# Sequence variation in a minibinder against an acyl-CoA thioesterase

The target was an acyl-CoA thioesterase from Oceanospirillales.

Target sequence: MQDLYDYPVVIEVTVAWGEMDAFQHVNNAQFFRYFESARVQYFDNLKILDYMNNYARGPILASTNAKFLAPVKYPDTLSVGIRSVQLESGRITQEYAVWSHETSRLVAKGESLLVFFDYKAGRPCEIPPALAESILKLEPYLAEKASS

Starting binder sequence: QPFPEVELEFEFIDGYLYLYDEDGNELGISRREPGYVEVYLNDEEKTYIVKVEKKYLSNDEFAVVFMLVYNEIILNR

Predicted structure:
Amino acid sequence: MQDLYDYPVVIEVTVAWGEMDAFQHVNNAQFFRYFESARVQYFDNLKILDYMNNYARGPILASTNAKFLAPVKYPDTLSVGIRSVQLESGRITQEYAVWSHETSRLVAKGESLLVFFDYKAGRPCEIPPALAESILKLEPYLAEKASS
Amino acid sequence: QPFPEVELEFEFIDGYLYLYDEDGNELGISRREPGYVEVYLNDEEKTYIVKVEKKYLSNDEFAVVFMLVYNEIILNR
């Protein structure tokens, strides 16, 4: 699938019959769950989840958007790609692309803005340098744009 | 195959969750309480107030609940 070529992390989601609405299409609210699942896998691949638990720090969703391109029906398997496209001091912008194997096409795209947050201090914080380095290593285009 | 593209955006500001269409029009606002989510929807100058009993939600789950309410009330889905 060409639309996922530039996505370093891709998960597969098996569509459940119960995810469909009364019109027999996957309710588009479900795509935000698919995005979250991809994001969890992205950070798990970078070994950040233990850090977040141990230090009570981690990314918080500040905004997210989705563009729904085609309906999805059970049965289907979806490939959900995620990549980071912008990395700032305490912010990460990620993009998603969702491919349907049943219809062989892109069915949704999305974006999330994440703000790193310190739950003990109750305020935003910087991205840990080790995590930022791991993201830049995974995302070569982003590494070329990083100035610091 | 012409499928009308739909684009929606959620934004978290000061404890509220805002929903916008692709033109930046505000479609609704929601807030999260310790036992429920309140959703305020705008449709052709009508405002709908929907209260959904939900336990503690992450920001992602909050957006999902909001979207489910929007789909049911506004899009009848």

Nothing was measured in the laboratory, and every structure and outcome described here is a computed prediction.

## The amino-terminal loop and the helix

The first candidate carried tyrosine in place of Gln1, phenylalanine in place of Asn59 and leucine in place of Asn71. Bearing these mutations, it was predicted to bind far less strongly than the parent, meaning the best design so far and here the starting sequence. In the parent, Gln1 had no stable contact, while the helix residues Asn59 and Asn71 formed hydrogen bonds to the target's Leu61 backbone and Asn27, respectively. Hydrophobic side chains cannot supply such bonds, but the candidate could not be placed reliably, and no single mutation could be blamed.

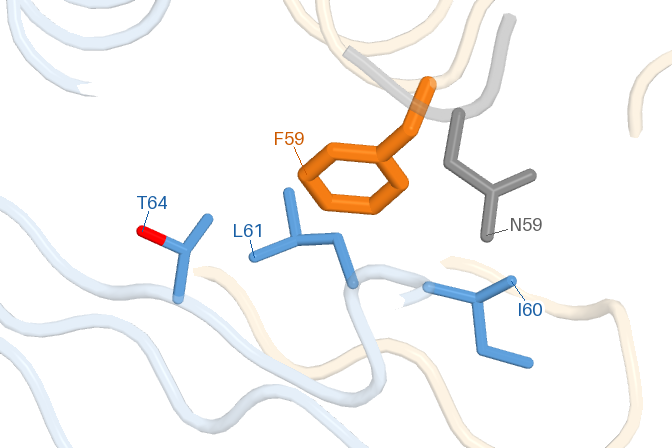
Phenylalanine in place of Asn59 near target Ile60, Leu61 and Thr64, with the old side chain gray, the new one orange and target residues blue. These views use one predicted model apiece and draw its polar contacts as dashes; some don't hold up in repeat predictions, and the text doesn't count them.

The next candidate combined leucine in place of Phe3, glutamate in place of Val6 and tyrosine in place of Asn71. Taken together, these were expected to leave the binder much less tightly bound. Phe3 had rested against the target from Phe68 to Pro71, and Val6 had both touched target Phe68 and paired with its backbone. No dependable complex emerged, although reduced hydrophobic cover of this patch and disruption of the Asn71 hydrogen bond were both plausible causes.

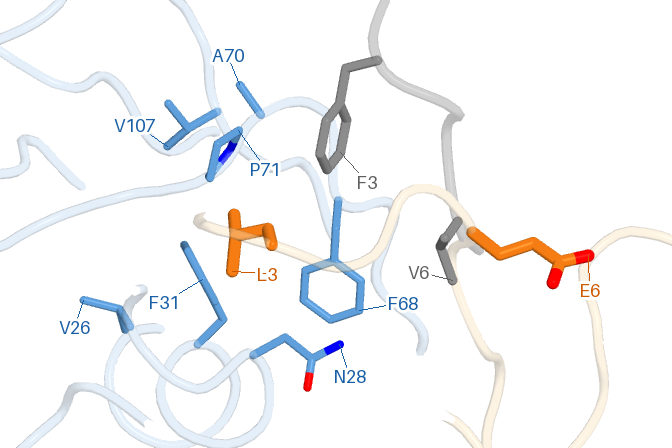
Leucine in place of Phe3 and glutamate in place of Val6, overlaid on the parent's pose near target residues including Phe68, Ala70 and Pro71.

## The paired strand and adjoining helix face

Under a single mutation, threonine in place of Phe10, modelled binding was far worse. Phe10 lay in the binder's first strand, where it shared backbone hydrogen bonding with target Thr64 and packed against both that residue and target Phe32. Threonine generally suits strands, so its smaller, more polar side chain probably failed to replace the packing, though its position on the target remained uncertain.

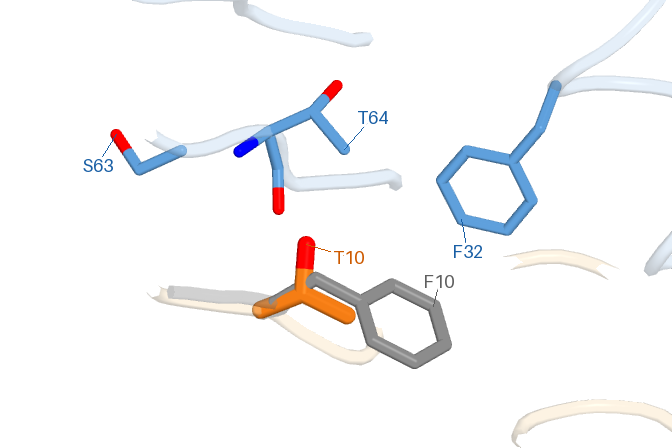
Threonine in place of Phe10, overlaid on the parent's pose beside target Phe32, Ser63 and Thr64.

After the introduction of lysine in place of Glu7, arginine in place of Phe10 and methionine in place of Asn71, the binder showed a large loss in predicted affinity. The new contacts could not be assigned. Glu7 had lain against target Lys67, where lysine might be repelled, and arginine brought a charge to the position facing target Phe32. The threonine result made the loss of Phe10 a reasonable suspect, without excluding the other mutations.

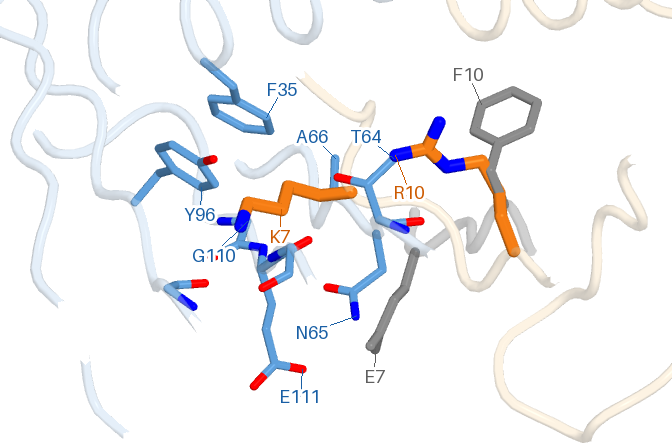
Arginine in place of Phe10 and lysine in place of Glu7, overlaid on the parent's pose near target residues including Phe35, Thr64, Asn65 and Ala66.

A candidate with aspartate in place of Leu8 and glutamate in place of Met67 registered a steep fall in computed affinity. Leu8 had paired with the backbone of target Ala66, while Met67 had reached from the helix to target Asn28, Ala29 and Phe32. The model gave no trustworthy arrangement of the two chains. Aspartate's low preference for strands may have mattered, as may the cost of burying glutamate against a partly nonpolar surface.

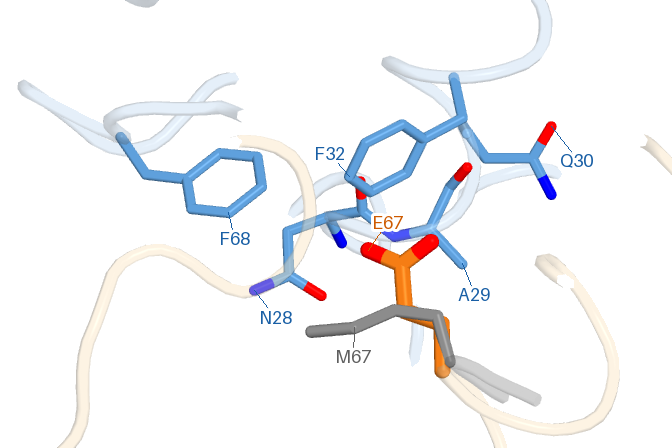
Glutamate in place of Met67, overlaid on the parent's pose near target Asn28, Ala29, Gln30, Phe32 and Phe68.

Predicted binding with glutamine in place of Glu5 and glutamate in place of both Phe12 and Val64 was severely impaired. In the parent, Glu5 formed a salt bridge with target Lys67, Phe12 covered target Leu61 and Ala62, and Val64 met target Phe32 and Arg33. The candidate thus neutralized one partner in an ion pair and charged two hydrophobic positions. It had no reliable binding geometry, and these effects could not be separated.

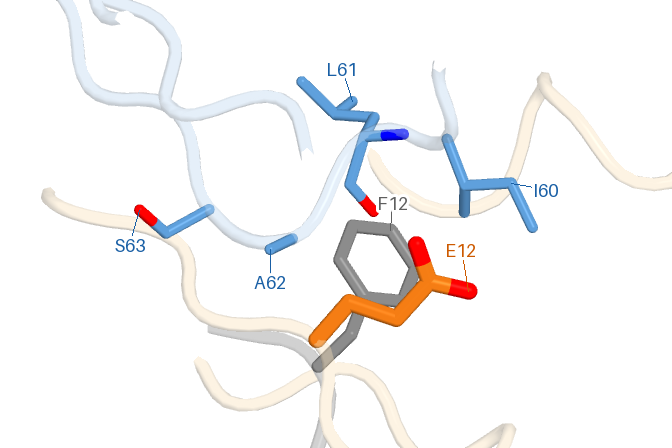
Glutamate in place of Phe12, overlaid on the parent's pose beside target Ile60, Leu61, Ala62 and Ser63.

Bearing glutamate in place of Leu8, leucine in place of Phe12 and glutamate in place of Leu68, the binder was predicted to hold the target far less strongly. Leu68 had contacted target Ala29, and the other two residues belonged to the paired strand. Lost hydrophobic surface offered a possible explanation, but the placement was too uncertain to confirm it. The starting sequence remained the parent.

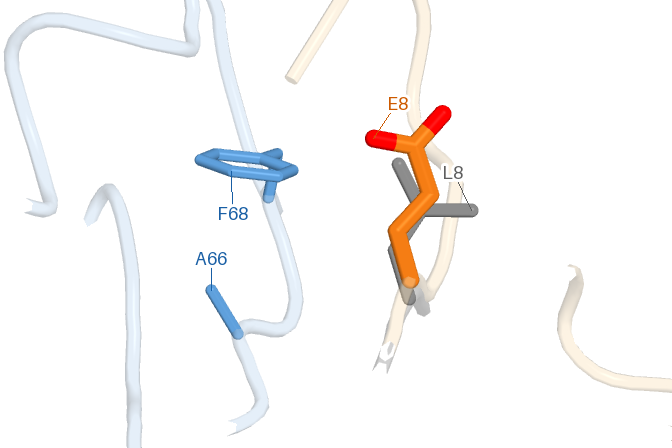
Glutamate in place of Leu8, shown with target Ala66 and Phe68.

The next candidate had lysine in place of Glu9 and leucine in place of Phe10. Taken as a pair, these mutations were expected to tighten binding, and both were carried forward. Lys9 still touched target Asn65, and Leu10 retained the packing against target Phe32 and Thr64 along with the backbone pairing. In the helix, Asp60 gained a contact with target Leu61, and Asn71 now packed against target Asn27. Leucine apparently provided the hydrophobic bulk that threonine had lacked, although the gain could have come from either mutation.

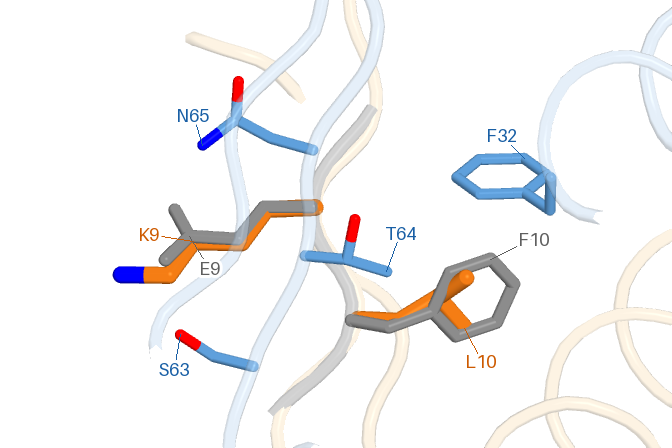
Leucine in place of Phe10 and lysine in place of Glu9, beside target Phe32, Ser63, Thr64 and Asn65.

## The amino terminus

With glycine in place of Gln1, computed binding was better, and this candidate became the parent. Neither residue made a persistent contact with the target, so the contacts did not explain the improvement.

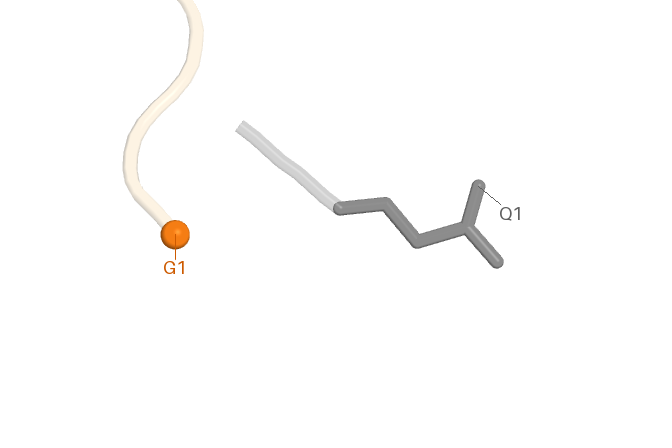
Glycine in place of Gln1, with the earlier binder overlaid on the new pose and no target residue near enough to draw.

## The strand and the polar helix contacts

After phenylalanine was put in place of Leu10, aspartate in place of Glu11 and alanine in place of Asp60, the binder showed a large predicted loss in affinity relative to the parent. The strand slipped along the target by two residues: position 10 paired with target Ala62 instead of Thr64, and Val6 with target Ala66 instead of Phe68. Asp11 lacked the contact that Glu11 had made with target Ser63, and Ala60 could not keep the salt bridge to target Arg39. Because Phe10 had supported the original register in the starting design, it was unlikely to explain the slip by itself.

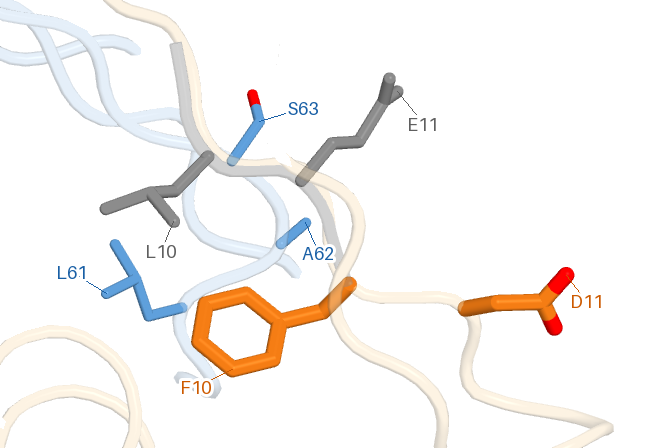
Phenylalanine in place of Leu10 and aspartate in place of Glu11 near target Leu61, Ala62 and Ser63, with the parent overlaid on the new pose.

For glutamate in place of Val6, arginine in place of Lys9 and glutamate in place of Asn71, computed affinity was essentially flat, and the parent was retained. Glu6 kept the backbone bond to target Phe68 but no longer packed against it, while Leu8 gained that contact, perhaps in compensation. Arg9 stayed against target Asn65. Glu71 touched target Asn27 and Asn28 without the hydrogen bonds that Asn71 had made to target Asp21 and Asn27, and binder Asn76 lost contact with target Phe23. The hydrogen bonds at position 71 therefore seemed dispensable in this setting.

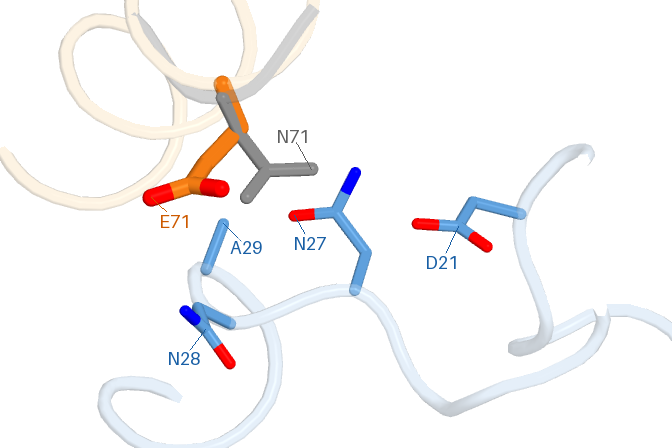
Glutamate in place of Asn71, with target Asp21, Asn27, Asn28 and Ala29.

Binding with only alanine in place of Asp60 was predicted to be impaired. Alanine still touched target Glu36 and removed the like charge beside it, but gave up the salt bridge to target Arg39 and the contact with target Leu61. These interactions apparently outweighed any repulsion. The loss was smaller than for the triple mutant containing Ala60, suggesting that the strand mutations had added to that decline.

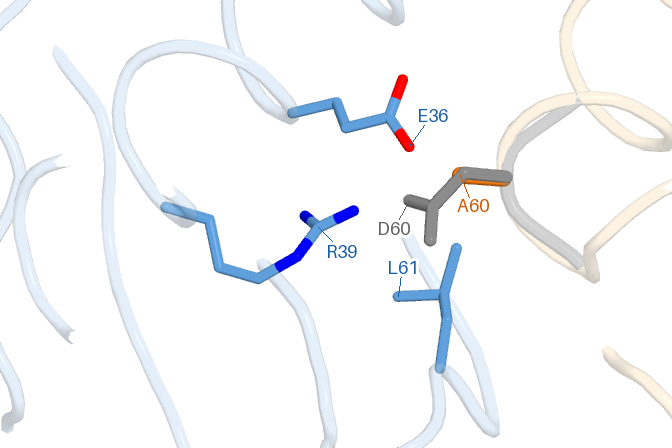
Alanine in place of Asp60, with target Glu36, Arg39 and Leu61.

Bearing valine in place of Phe12, the binder was modelled as binding far less strongly. The backbone hydrogen bonding to target Ala62 survived, but the packing against target Leu61 and Ala62 disappeared, and a new contact between binder Asn59 and target Leu61 did not make up for it. Since valine is hydrophobic and well suited to strands, the missing property was probably the reach and breadth of the aromatic ring.

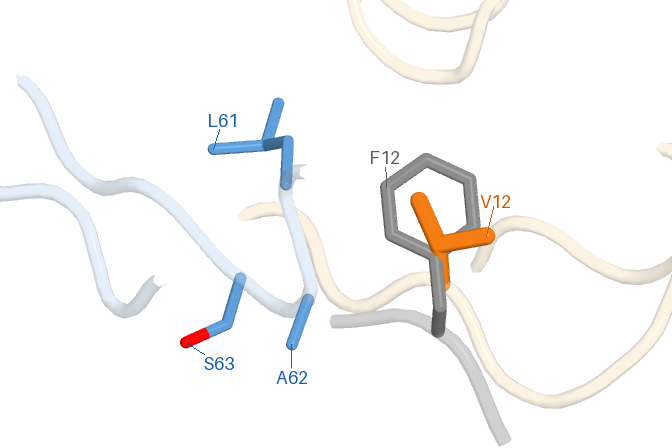
Valine in place of Phe12, beside target Leu61, Ala62 and Ser63.

Another candidate carried glutamate in place of each of Val6, Leu68 and Asn71. Taken as a whole, it was expected to bind about as tightly as the parent, and it was not adopted. Glu6 again kept only its backbone bond, and Glu71 again made contact without hydrogen bonding. Glu68 remained against target Ala29 and added a salt bridge to target Arg33, which may have offset those losses. Its tolerance here suggested that the earlier candidate containing Glu68 had suffered more from its mutations at positions 8 and 12, although the parents differed.

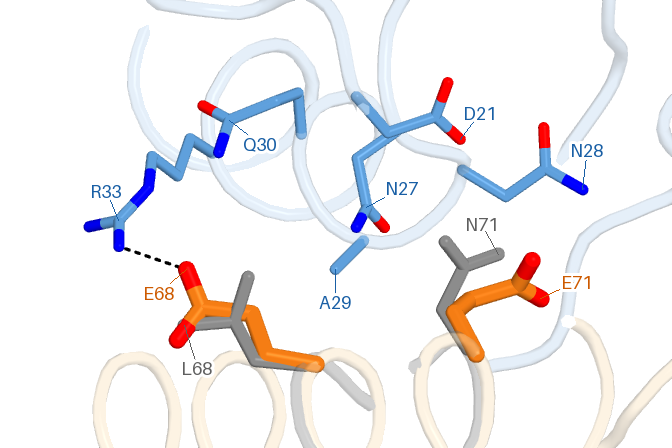
Glutamate in place of Asn71 and of Leu68, near target Asp21, Asn27, Asn28, Ala29, Gln30 and Arg33.

## The polar face of the strand and the loop junction

With lysine in place of Glu11, predicted binding was largely unaffected, and the parent was kept. Both side chains lay against target Ser63. That a charge reversal made so little difference implied that this contact did not depend on the sign of the charge.

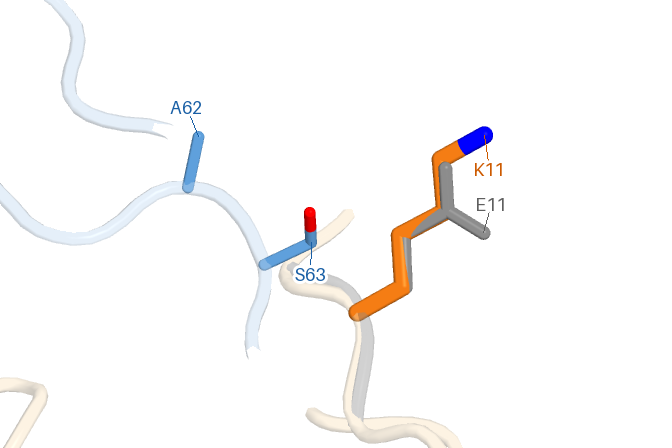
Lysine in place of Glu11, beside target Ala62 and Ser63.

After leucine was introduced in place of Val6 and glycine in place of Glu11, the binder showed a loss in computed affinity. Leu6 still touched target Phe68 but lost the backbone hydrogen bond, the reverse of what happened with the tolerated Glu6. Gly11 made no lasting contact with the target. Both mutations could have loosened the pairing, since leucine favors strands less than valine does and glycine adds flexibility, but neither was tested alone.

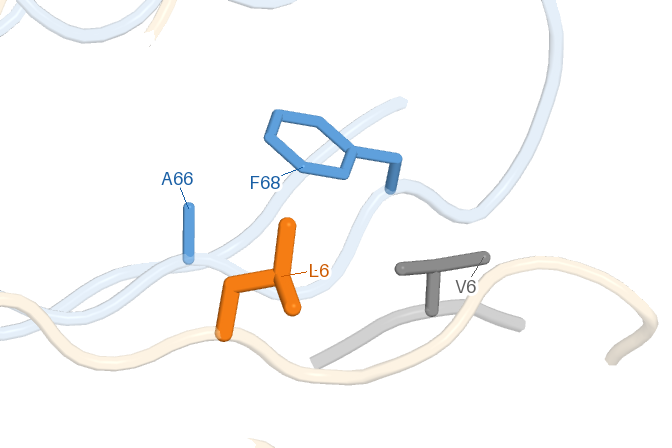
Leucine in place of Val6 near target Ala66 and Phe68, with the parent overlaid on the new pose.

For valine in place of Pro4, histidine in place of Lys9 and histidine in place of Glu11, predicted affinity went up, and all three were retained. Val4, like the proline, only grazed target Phe68, while His9 and His11 kept the existing contacts with target Asn65 and Ser63. Elsewhere, Asp60 lost its contact with target Leu61, and Asn71 its hydrogen bond to target Asn27. The contacts did not account for the gain, nor could it be assigned to one mutation.

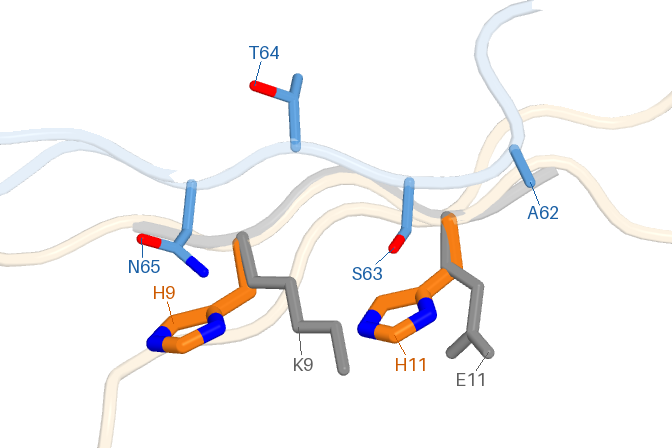
Histidine in place of Lys9 and of Glu11, alongside target Ala62, Ser63, Thr64 and Asn65.

## The interface as a whole

This last candidate was the best overall, with a confidently modelled interface and far better predicted binding than the starting design. It differed from the start in carrying Gly1, Val4, His9, Leu10 and His11.

Final binder sequence: GPFVEVELHLHFIDGYLYLYDEDGNELGISRREPGYVEVYLNDEEKTYIVKVEKKYLSNDEFAVVFMLVYNEIILNR

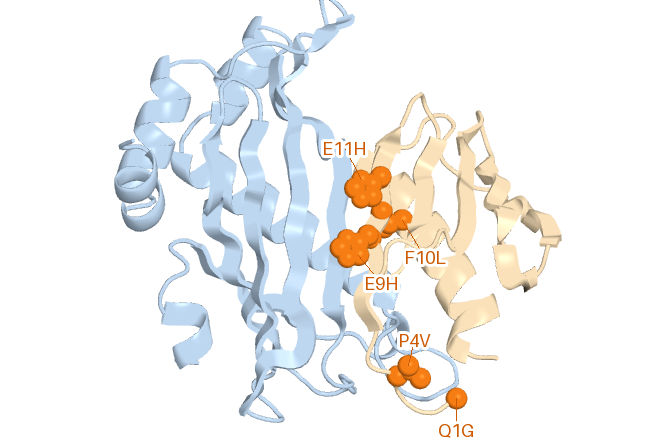
The final complex, with the target pale blue, the binder pale orange and side chains that differ from the start as orange spheres.

The predictions favored a binder strand whose positions 6, 8, 10 and 12 paired with the backbone of target Phe68, Ala66, Thr64 and Ala62, respectively. Position 10 was best served by a substantial hydrophobic side chain, such as leucine, against target Phe32, and position 12 by phenylalanine over target Leu61. On the helix, they favored aspartate at position 60, within reach of target Arg39. The best design also kept hydrophobic Phe3, Leu8, Val64 and Met67 and the hydrogen-bonding Asn59, although these were only ever mutated in combination.

Binder positions 9 and 11 accepted several polar side chains, with histidine at both in the best design, and positions 6, 68 and 71 tolerated glutamate in some combinations. The predictions argued against small side chains at positions 10 and 12 and against removing the charge at position 60. More tentatively, they disfavored charges at positions 8, 10, 12, 64 and 67, and glycine or aspartate within the paired strand.